The binder covers a largely helical face of the iron-only hydrogenase system regulator from Bacteroidota, along with neighboring strands and loops.

Target sequence: MDQLVILGLMVKEKEKHAARLQRIFTKYGCSIKTRLGLNELDIPEAGEAGLIILELMGDIEECGRLENELHSIDGITVRKMTF

Starting nanobody (VHH): QVQLQESGGGLVQPGGSLRLSCAASGSIANAYLLGWYRQPPGKQREWVATISSSGKLEYADSVKGRFAISRDNAKNTVYLQMNDLKPEDTAVYYCNANFITDNSWGQGTQVTVSS

Predicted structure:
Amino acid sequence: MDQLVILGLMVKEKEKHAARLQRIFTKYGCSIKTRLGLNELDIPEAGEAGLIILELMGDIEECGRLENELHSIDGITVRKMTF
Amino acid sequence: QVQLQESGGGLVQPGGSLRLSCAASGSIANAYLLGWYRQPPGKQREWVATISSSGKLEYADSVKGRFAISRDNAKNTVYLQMNDLKPEDTAVYYCNANFITDNSWGQGTQVTVSS
Repeated sequence: MDQLVILGLMVKEKEKHAARLQRIFTKYGCSIKTRLGLNELDIPEAGEAGLIILELMGDIEECGRLENELHSIDGITVRKMTF
Repeated sequence: QVQLQESGGGLVQPGGSLRLSCAASGSIANAYLLGWYRQPPGKQREWVATISSSGKLEYADSVKGRFAISRDNAKNTVYLQMNDLKPEDTAVYYCNANFITDNSWGQGTQVTVSS
């Protein structure tokens, strides 16, 4: 993969999606170089929304499958950055 | 940015066939993945079939042997031939083209399998 690819995931209702997200991250583990989890600090309510940042690596087609599977989850916004 | 438009959906009886088309506004030759996804009523979108950049075809287990994905580069079009349709195949079908810098999705076409 010639470019650095970063996915940003804004996850609403994190507990609702946690199991599905973990299965996806495990399924595509070879495509994820770095995973950062960030909480929304300005809202005192736990478990509402969170940010996950993924640095991708490896086969670009497998990375695309990961991105598309994340796009398929209602309540998750996916954005891609390339460098 | 490439725009995608699906067509070919409709009402069909169980056991019937439909062919979906996805017309692209520009070249799809540089897409790393071309594919079809579907969203059944009340459910999240699920993967159906993809063509990789190397030409490898992959299918969800639920549609293997019944569906065939193909492309026509001269027409910038992706197809989904759907045979032996079942009520479980009822969904809005979406076309996808994933590029390095973009990820394009169509607006969807309704497929309804009902007697």

Numbering runs sequentially along each chain, not by an antibody scheme. All structures and binding effects here are inferred by computation, not measured.

Initially, the binder's CDR1 and CDR2 meet the target helix around Ile60, Glu61 and Arg65. CDR3 reaches target Glu67, Asn68 and the strand residue Lys80, while the framework extends toward target His71 and Arg20. Each trial modifies the template, meaning the best design so far.

## Trial 1: T101D and D102G

The CDR3 swaps T101D and D102G are predicted to be helpful. Position 101 only grazes the target either way, but Gly102 makes a backbone hydrogen bond to target Lys80, which Asp102 merely brushed. Binder Ile100 gains a backbone bond to target Thr82, and binder Tyr32 gains packing against target Glu61 and Gly64. Glycine's flexibility may let the loop settle. Both swaps enter the template.

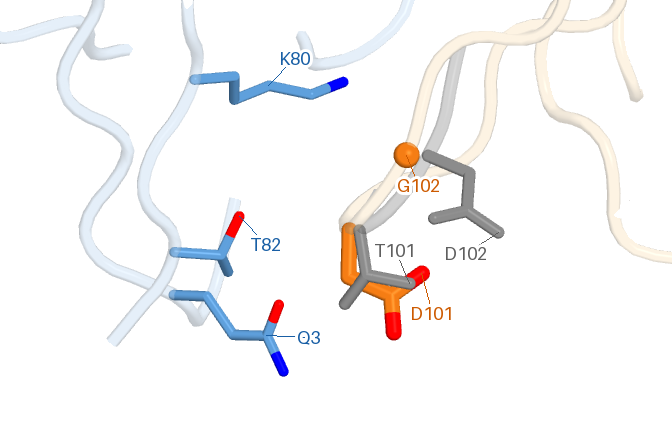
T101D and D102G near target Gln3, Lys80 and Thr82, with old side chains gray, new ones orange and target residues blue. Only one of the repeated predictions is pictured each time, with dashes for its possible hydrogen bonds; only those that persist from model to model count as bonds in the text.

## Trial 2: Y32R and I100A

Y32R with I100A is expected to hurt badly. In CDR1, Arg32 keeps target Ile60 but loses Glu61 and Gly64. Binder Ala100 retains its backbone bond but gives up packing on target Gln3, Ile60 and Thr82, plausibly because a methyl group cannot fill the space. Binder Gly102 also loses its bond to target Lys80.

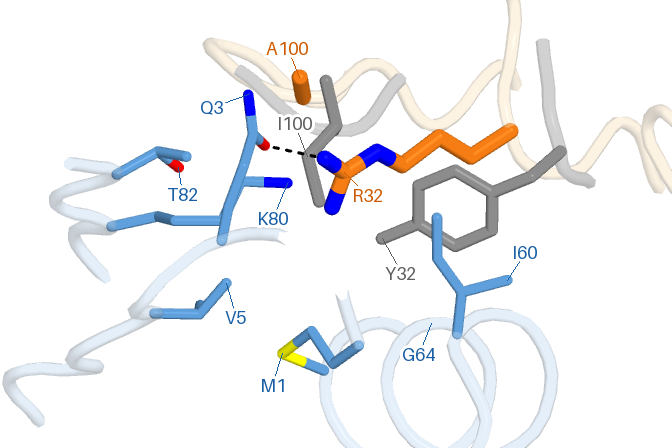
Y32R and I100A near target Gln3, Ile60, Gly64 and Thr82.

## Trial 3: L33P and G102E

The calculation strongly disfavors L33P with G102E. In the template, Leu33 rests against target Glu61, Gly64 and Arg65, and Gly102 bonds to target Lys80. Both swaps restrict backbone freedom, which may matter, but the variant cannot be placed reliably enough to tell.

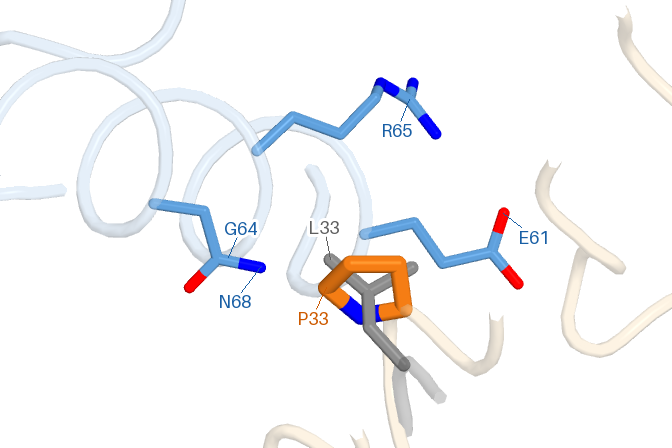
L33P beside target Glu61, Gly64, Arg65 and Asn68.

## Trial 4: I100Y and N103T

I100Y and N103T together are predicted to be harmless but bring no gain, so the template stays. Binder Tyr100 reproduces isoleucine's contacts, suggesting room for another bulky group. Binder Thr103 keeps target Glu67 and trades hydrogen bonds to Asn68 and His71 for one to Lys80. Without evident net cost, binder Tyr32 leaves target Glu61 and Gly64, and binder Asn98 loses target Glu67.

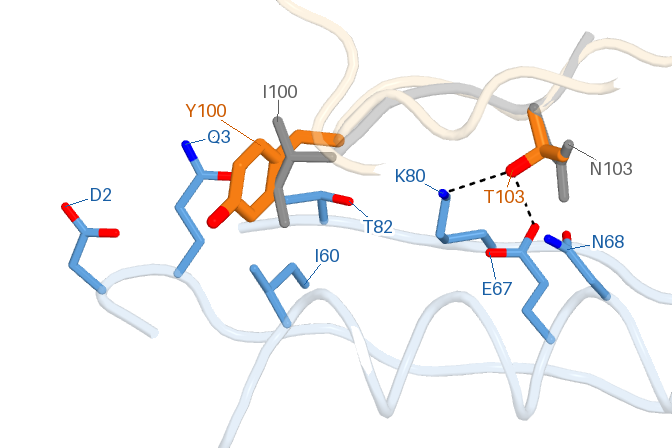
I100Y and N103T near target Gln3, Ile60, Glu67 and Lys80.

## Trial 5: N96S and N98A

Shortening two CDR3 residues, N96S and N98A, is predicted to be very harmful. The template's Asn96 hydrogen-bonds to target Asn68, and its Asn98 to target Glu67, Asn68 and Lys80. No trustworthy pose emerges. Amides both donate and accept hydrogen bonds, and the smaller replacements probably cannot sustain this network.

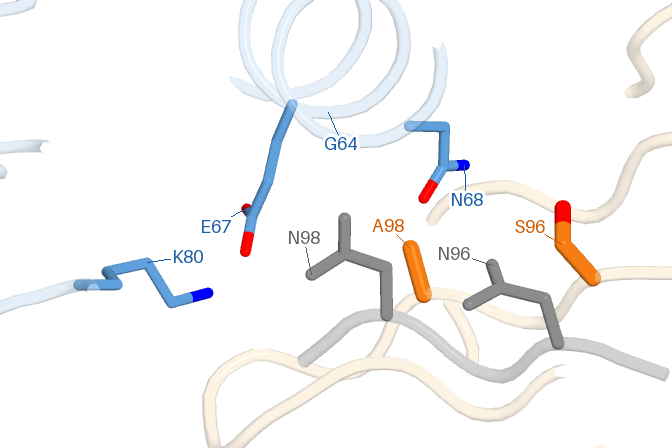
N96S and N98A facing target Glu67, Asn68 and Lys80.

## Trial 6: Y32T and S53G

Y32T with S53G is strongly favored by the calculation. Binder Thr32 still lies against target Ile60 and Glu61, though not Gly64. In CDR2, Gly53 drops serine's side-chain bond to target Glu61 but keeps the backbone one, and neighboring Ser54 now engages that glutamate through both backbone and hydroxyl. Binder Ile100 also reaches target Val5. Smaller residues may let the loops seat better, though neither swap is isolated. Both join the template.

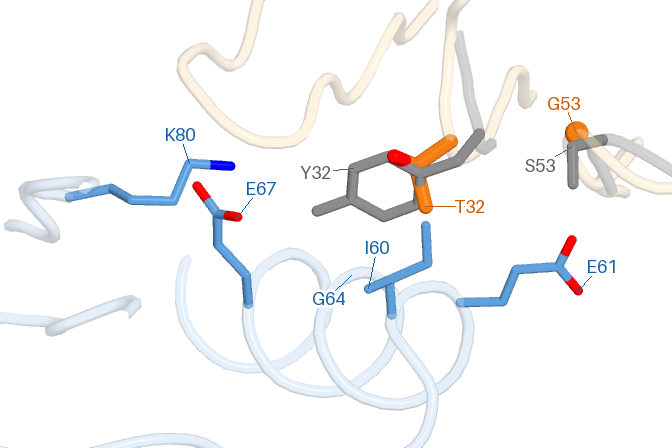
Y32T and S53G near target Ile60, Glu61 and Gly64.

## Trial 7: E58S and N96K

E58S plus N96K is expected to hurt considerably. The swaps remove binder Glu58's salt bridge with target Arg65 and put a long cation where binder Asn96 bonded to target Asn68. Either could be responsible, and the new pose is too uncertain to read.

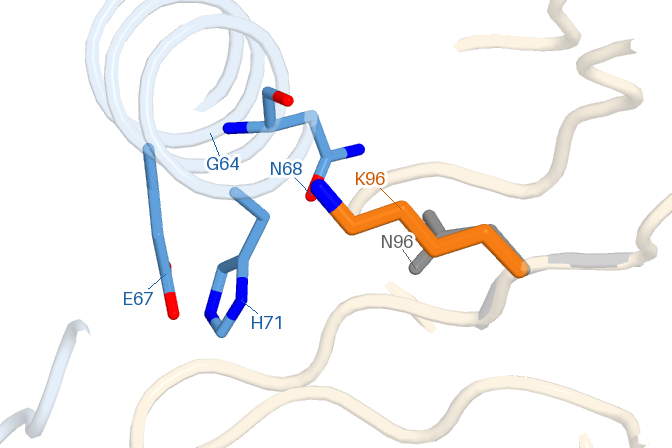
N96K laid onto the earlier design's pose, near target Glu67, Asn68 and His71.

## Trial 8: L33Y and E58Q

The pairing of L33Y and E58Q is heavily disfavored by the calculation. Binder Leu33 sits against target Gly64 and Arg65, where a ring may fit poorly, and neutral glutamine cannot preserve the salt bridge to that arginine. Without a dependable pose, both explanations remain guesses.

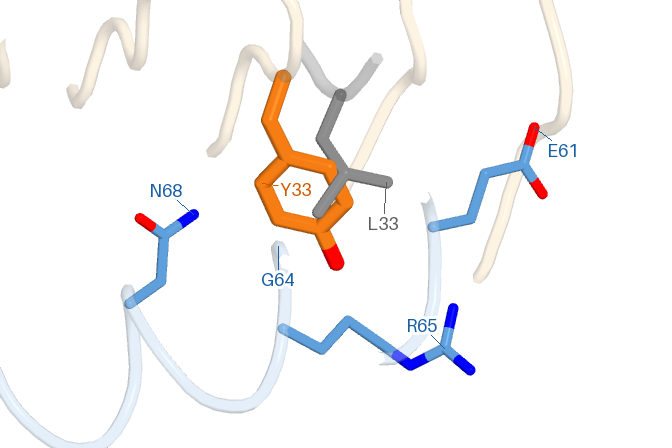
L33Y beside target Glu61, Gly64 and Arg65.

## Trial 9: N98D and I100L

N98D and I100L are predicted to be very harmful together. The model finds no convincing placement. Aspartate would put negative charge beside target Glu67, where binder Asn98 offered a hydrogen-bond donor. Leucine's different branching might also disturb the packing on target Gln3, Val5 and Ile60.

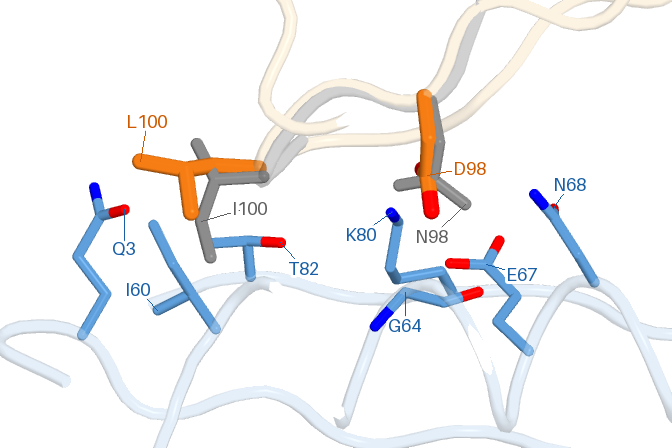
N98D and I100L laid onto the earlier design's pose, near target Gln3, Ile60, Glu67 and Lys80.

## Trial 10: T32Y and G53N

T32Y with G53N is expected to hurt a great deal. Binder Tyr32 keeps target Ile60 but not Glu61, and binder Asn53 only skims that glutamate, losing glycine's backbone bond. Binder Asn103 also loses its bond to target His71. Added bulk may hold the loops away from the helix.

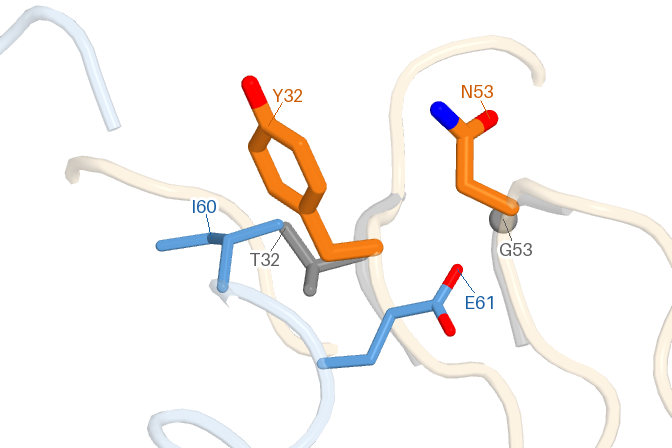
T32Y and G53N beside target Ile60 and Glu61.

## Trial 11: S54Y and N98S

The calculation sharply disfavors S54Y with N98S. The binder gives up the small hydroxyl side chain that bonded to target Glu61 and the amide that spanned target Glu67, Asn68 and Lys80. Serine may be too short for the latter job, but the variant's contacts are unresolved.

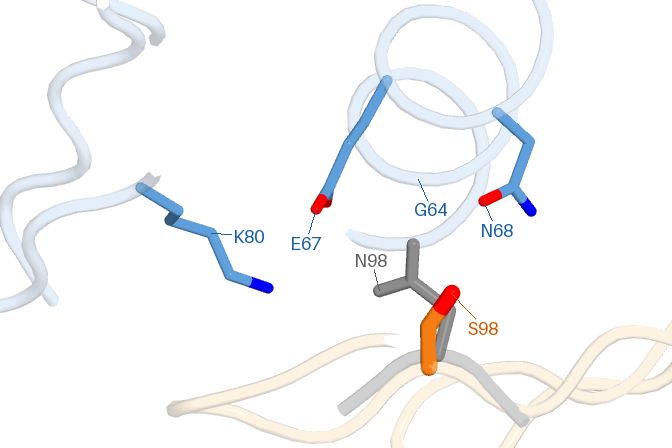
N98S facing target Glu67, Asn68 and Lys80.

## Trial 12: G53D and G102D

G53D and G102D are predicted to be severely harmful. The template's glycines bond through their backbones to target Glu61 and Lys80, respectively. Aspartates could hinder those close approaches, and binder Asp53 might repel the glutamate, though no reliable pose confirms this.

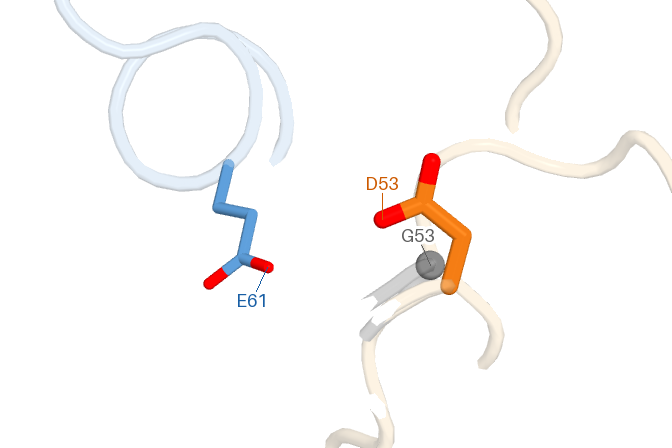
G53D beside target Glu61.

## Trial 13: S52N and N98K

Combining S52N with N98K is expected to hurt greatly. Binder Ser52 nestles against target Glu61 and hydrogen-bonds to it, so asparagine may crowd the spot. Lysine at binder position 98 cannot accept hydrogen bonds and could repel target Lys80. The variant's placement is again uncertain.

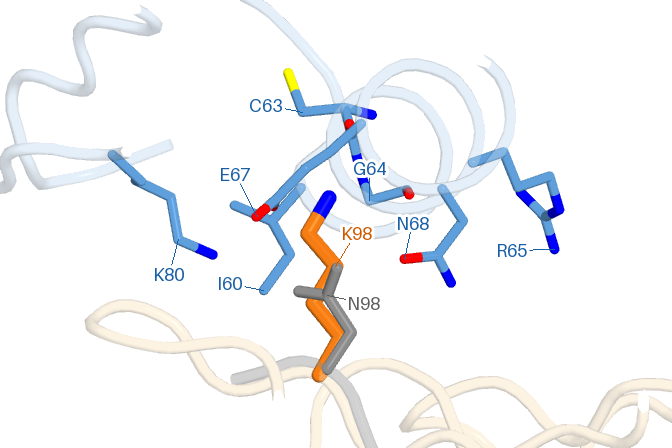
N98K laid onto the earlier design's pose, near target Glu67, Asn68 and Lys80.

## Trial 14: T32H and I100N

T32H with I100N is strongly disfavored by the calculation. Binder His32 loses target Glu61. Binder Asn100 hydrogen-bonds to target Gln3 but sacrifices packing on Gln3 and Val5 and the backbone bond to Lys80. Among other shifts, binder Ser54 loses its side-chain bond to target Glu61, while binder Asn98 gains a bond to the target's Gly64 backbone. The new polar contacts apparently do not repay the losses.

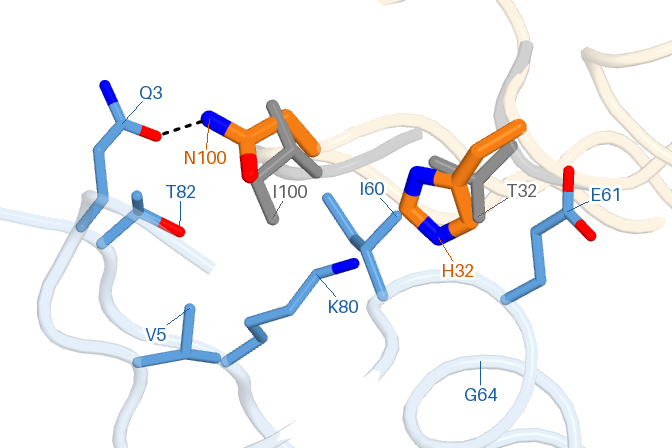
T32H and I100N near target Gln3, Val5, Ile60 and Glu61.

## Trial 15: G53S and E58N

G53S plus E58N is predicted to be highly harmful. Binder Ser53 regains its hydroxyl bond to target Glu61, but binder Ser54 loses its own and Thr32 stops packing there. Binder Asn58 finds no lasting partner, so the salt bridge to target Arg65 disappears. Either swap could account for the drop.

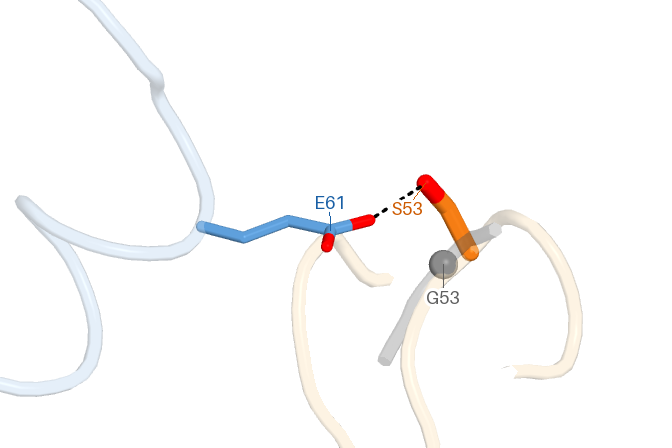
G53S beside target Glu61.

## Trial 16: L33I and S54Y

L33I and S54Y are expected to hurt substantially. Binder Ile33 preserves leucine's packing and adds target Glu61. Binder Tyr54 keeps the backbone bond to that glutamate but replaces the side-chain bond with packing. A carboxylate probably prefers serine's hydroxyl, yet these modest changes hardly explain so large an effect.

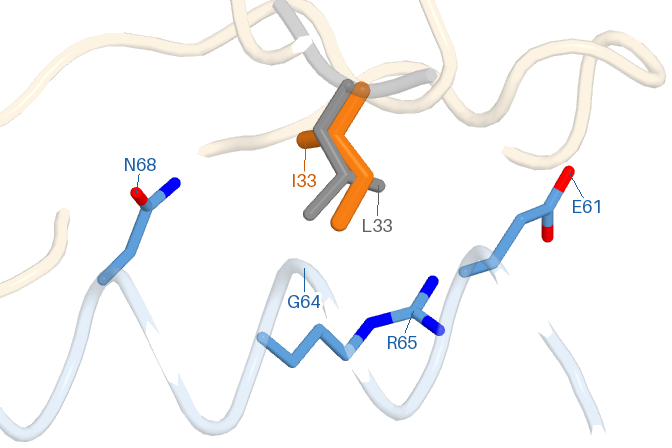
L33I beside target Glu61, Gly64 and Arg65.

## The resulting design

The best design is the template from trial 6, carrying Y32T, S53G, T101D and D102G. The calculation favors it strongly over the start, with moderate confidence in its interface.

Its sequence: QVQLQESGGGLVQPGGSLRLSCAASGSIANATLLGWYRQPPGKQREWVATISGSGKLEYADSVKGRFAISRDNAKNTVYLQMNDLKPEDTAVYYCNANFIDGNSWGQGTQVTVSS

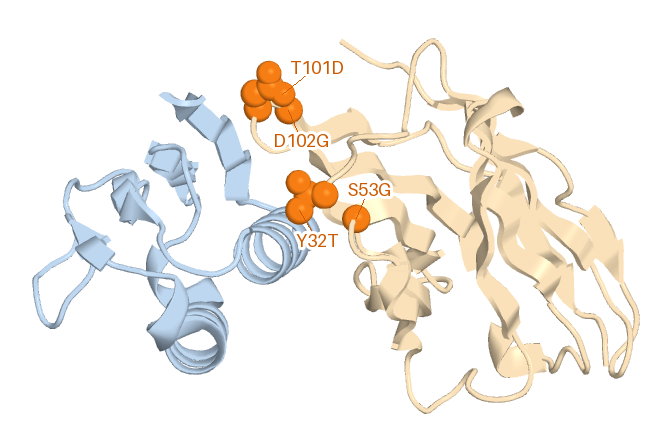
The whole final complex, with the target pale blue, the binder pale orange and side chains that differ from the start as orange spheres.

## What this target wants

Because the swaps come in pairs, preferences at single positions are inferences. Around target Ile60 and Glu61, the predictions favor small binder residues: Thr32 for packing, Gly53 for a backbone bond, and Ser52 and Ser54 for hydroxyls. Beside target Arg65, they favor the binder's aliphatic Leu33 and acidic Glu58.

Target Glu67, Asn68 and Lys80 appear best served by neutral amides at binder positions 96 and 98, with framework Tyr37 and Trp105, both untested, resting on target Asn68. Against the strands, the predictions favor a flexible Gly102 and a sizable hydrophobic residue at binder position 100, where tyrosine is tolerated alongside N103T.

They disfavor designs that add bulk around target Glu61, remove the salt bridge, replace binder Leu33 or Gly102, shorten or charge the amides at 96 and 98, or put a tiny or small polar side chain at 100.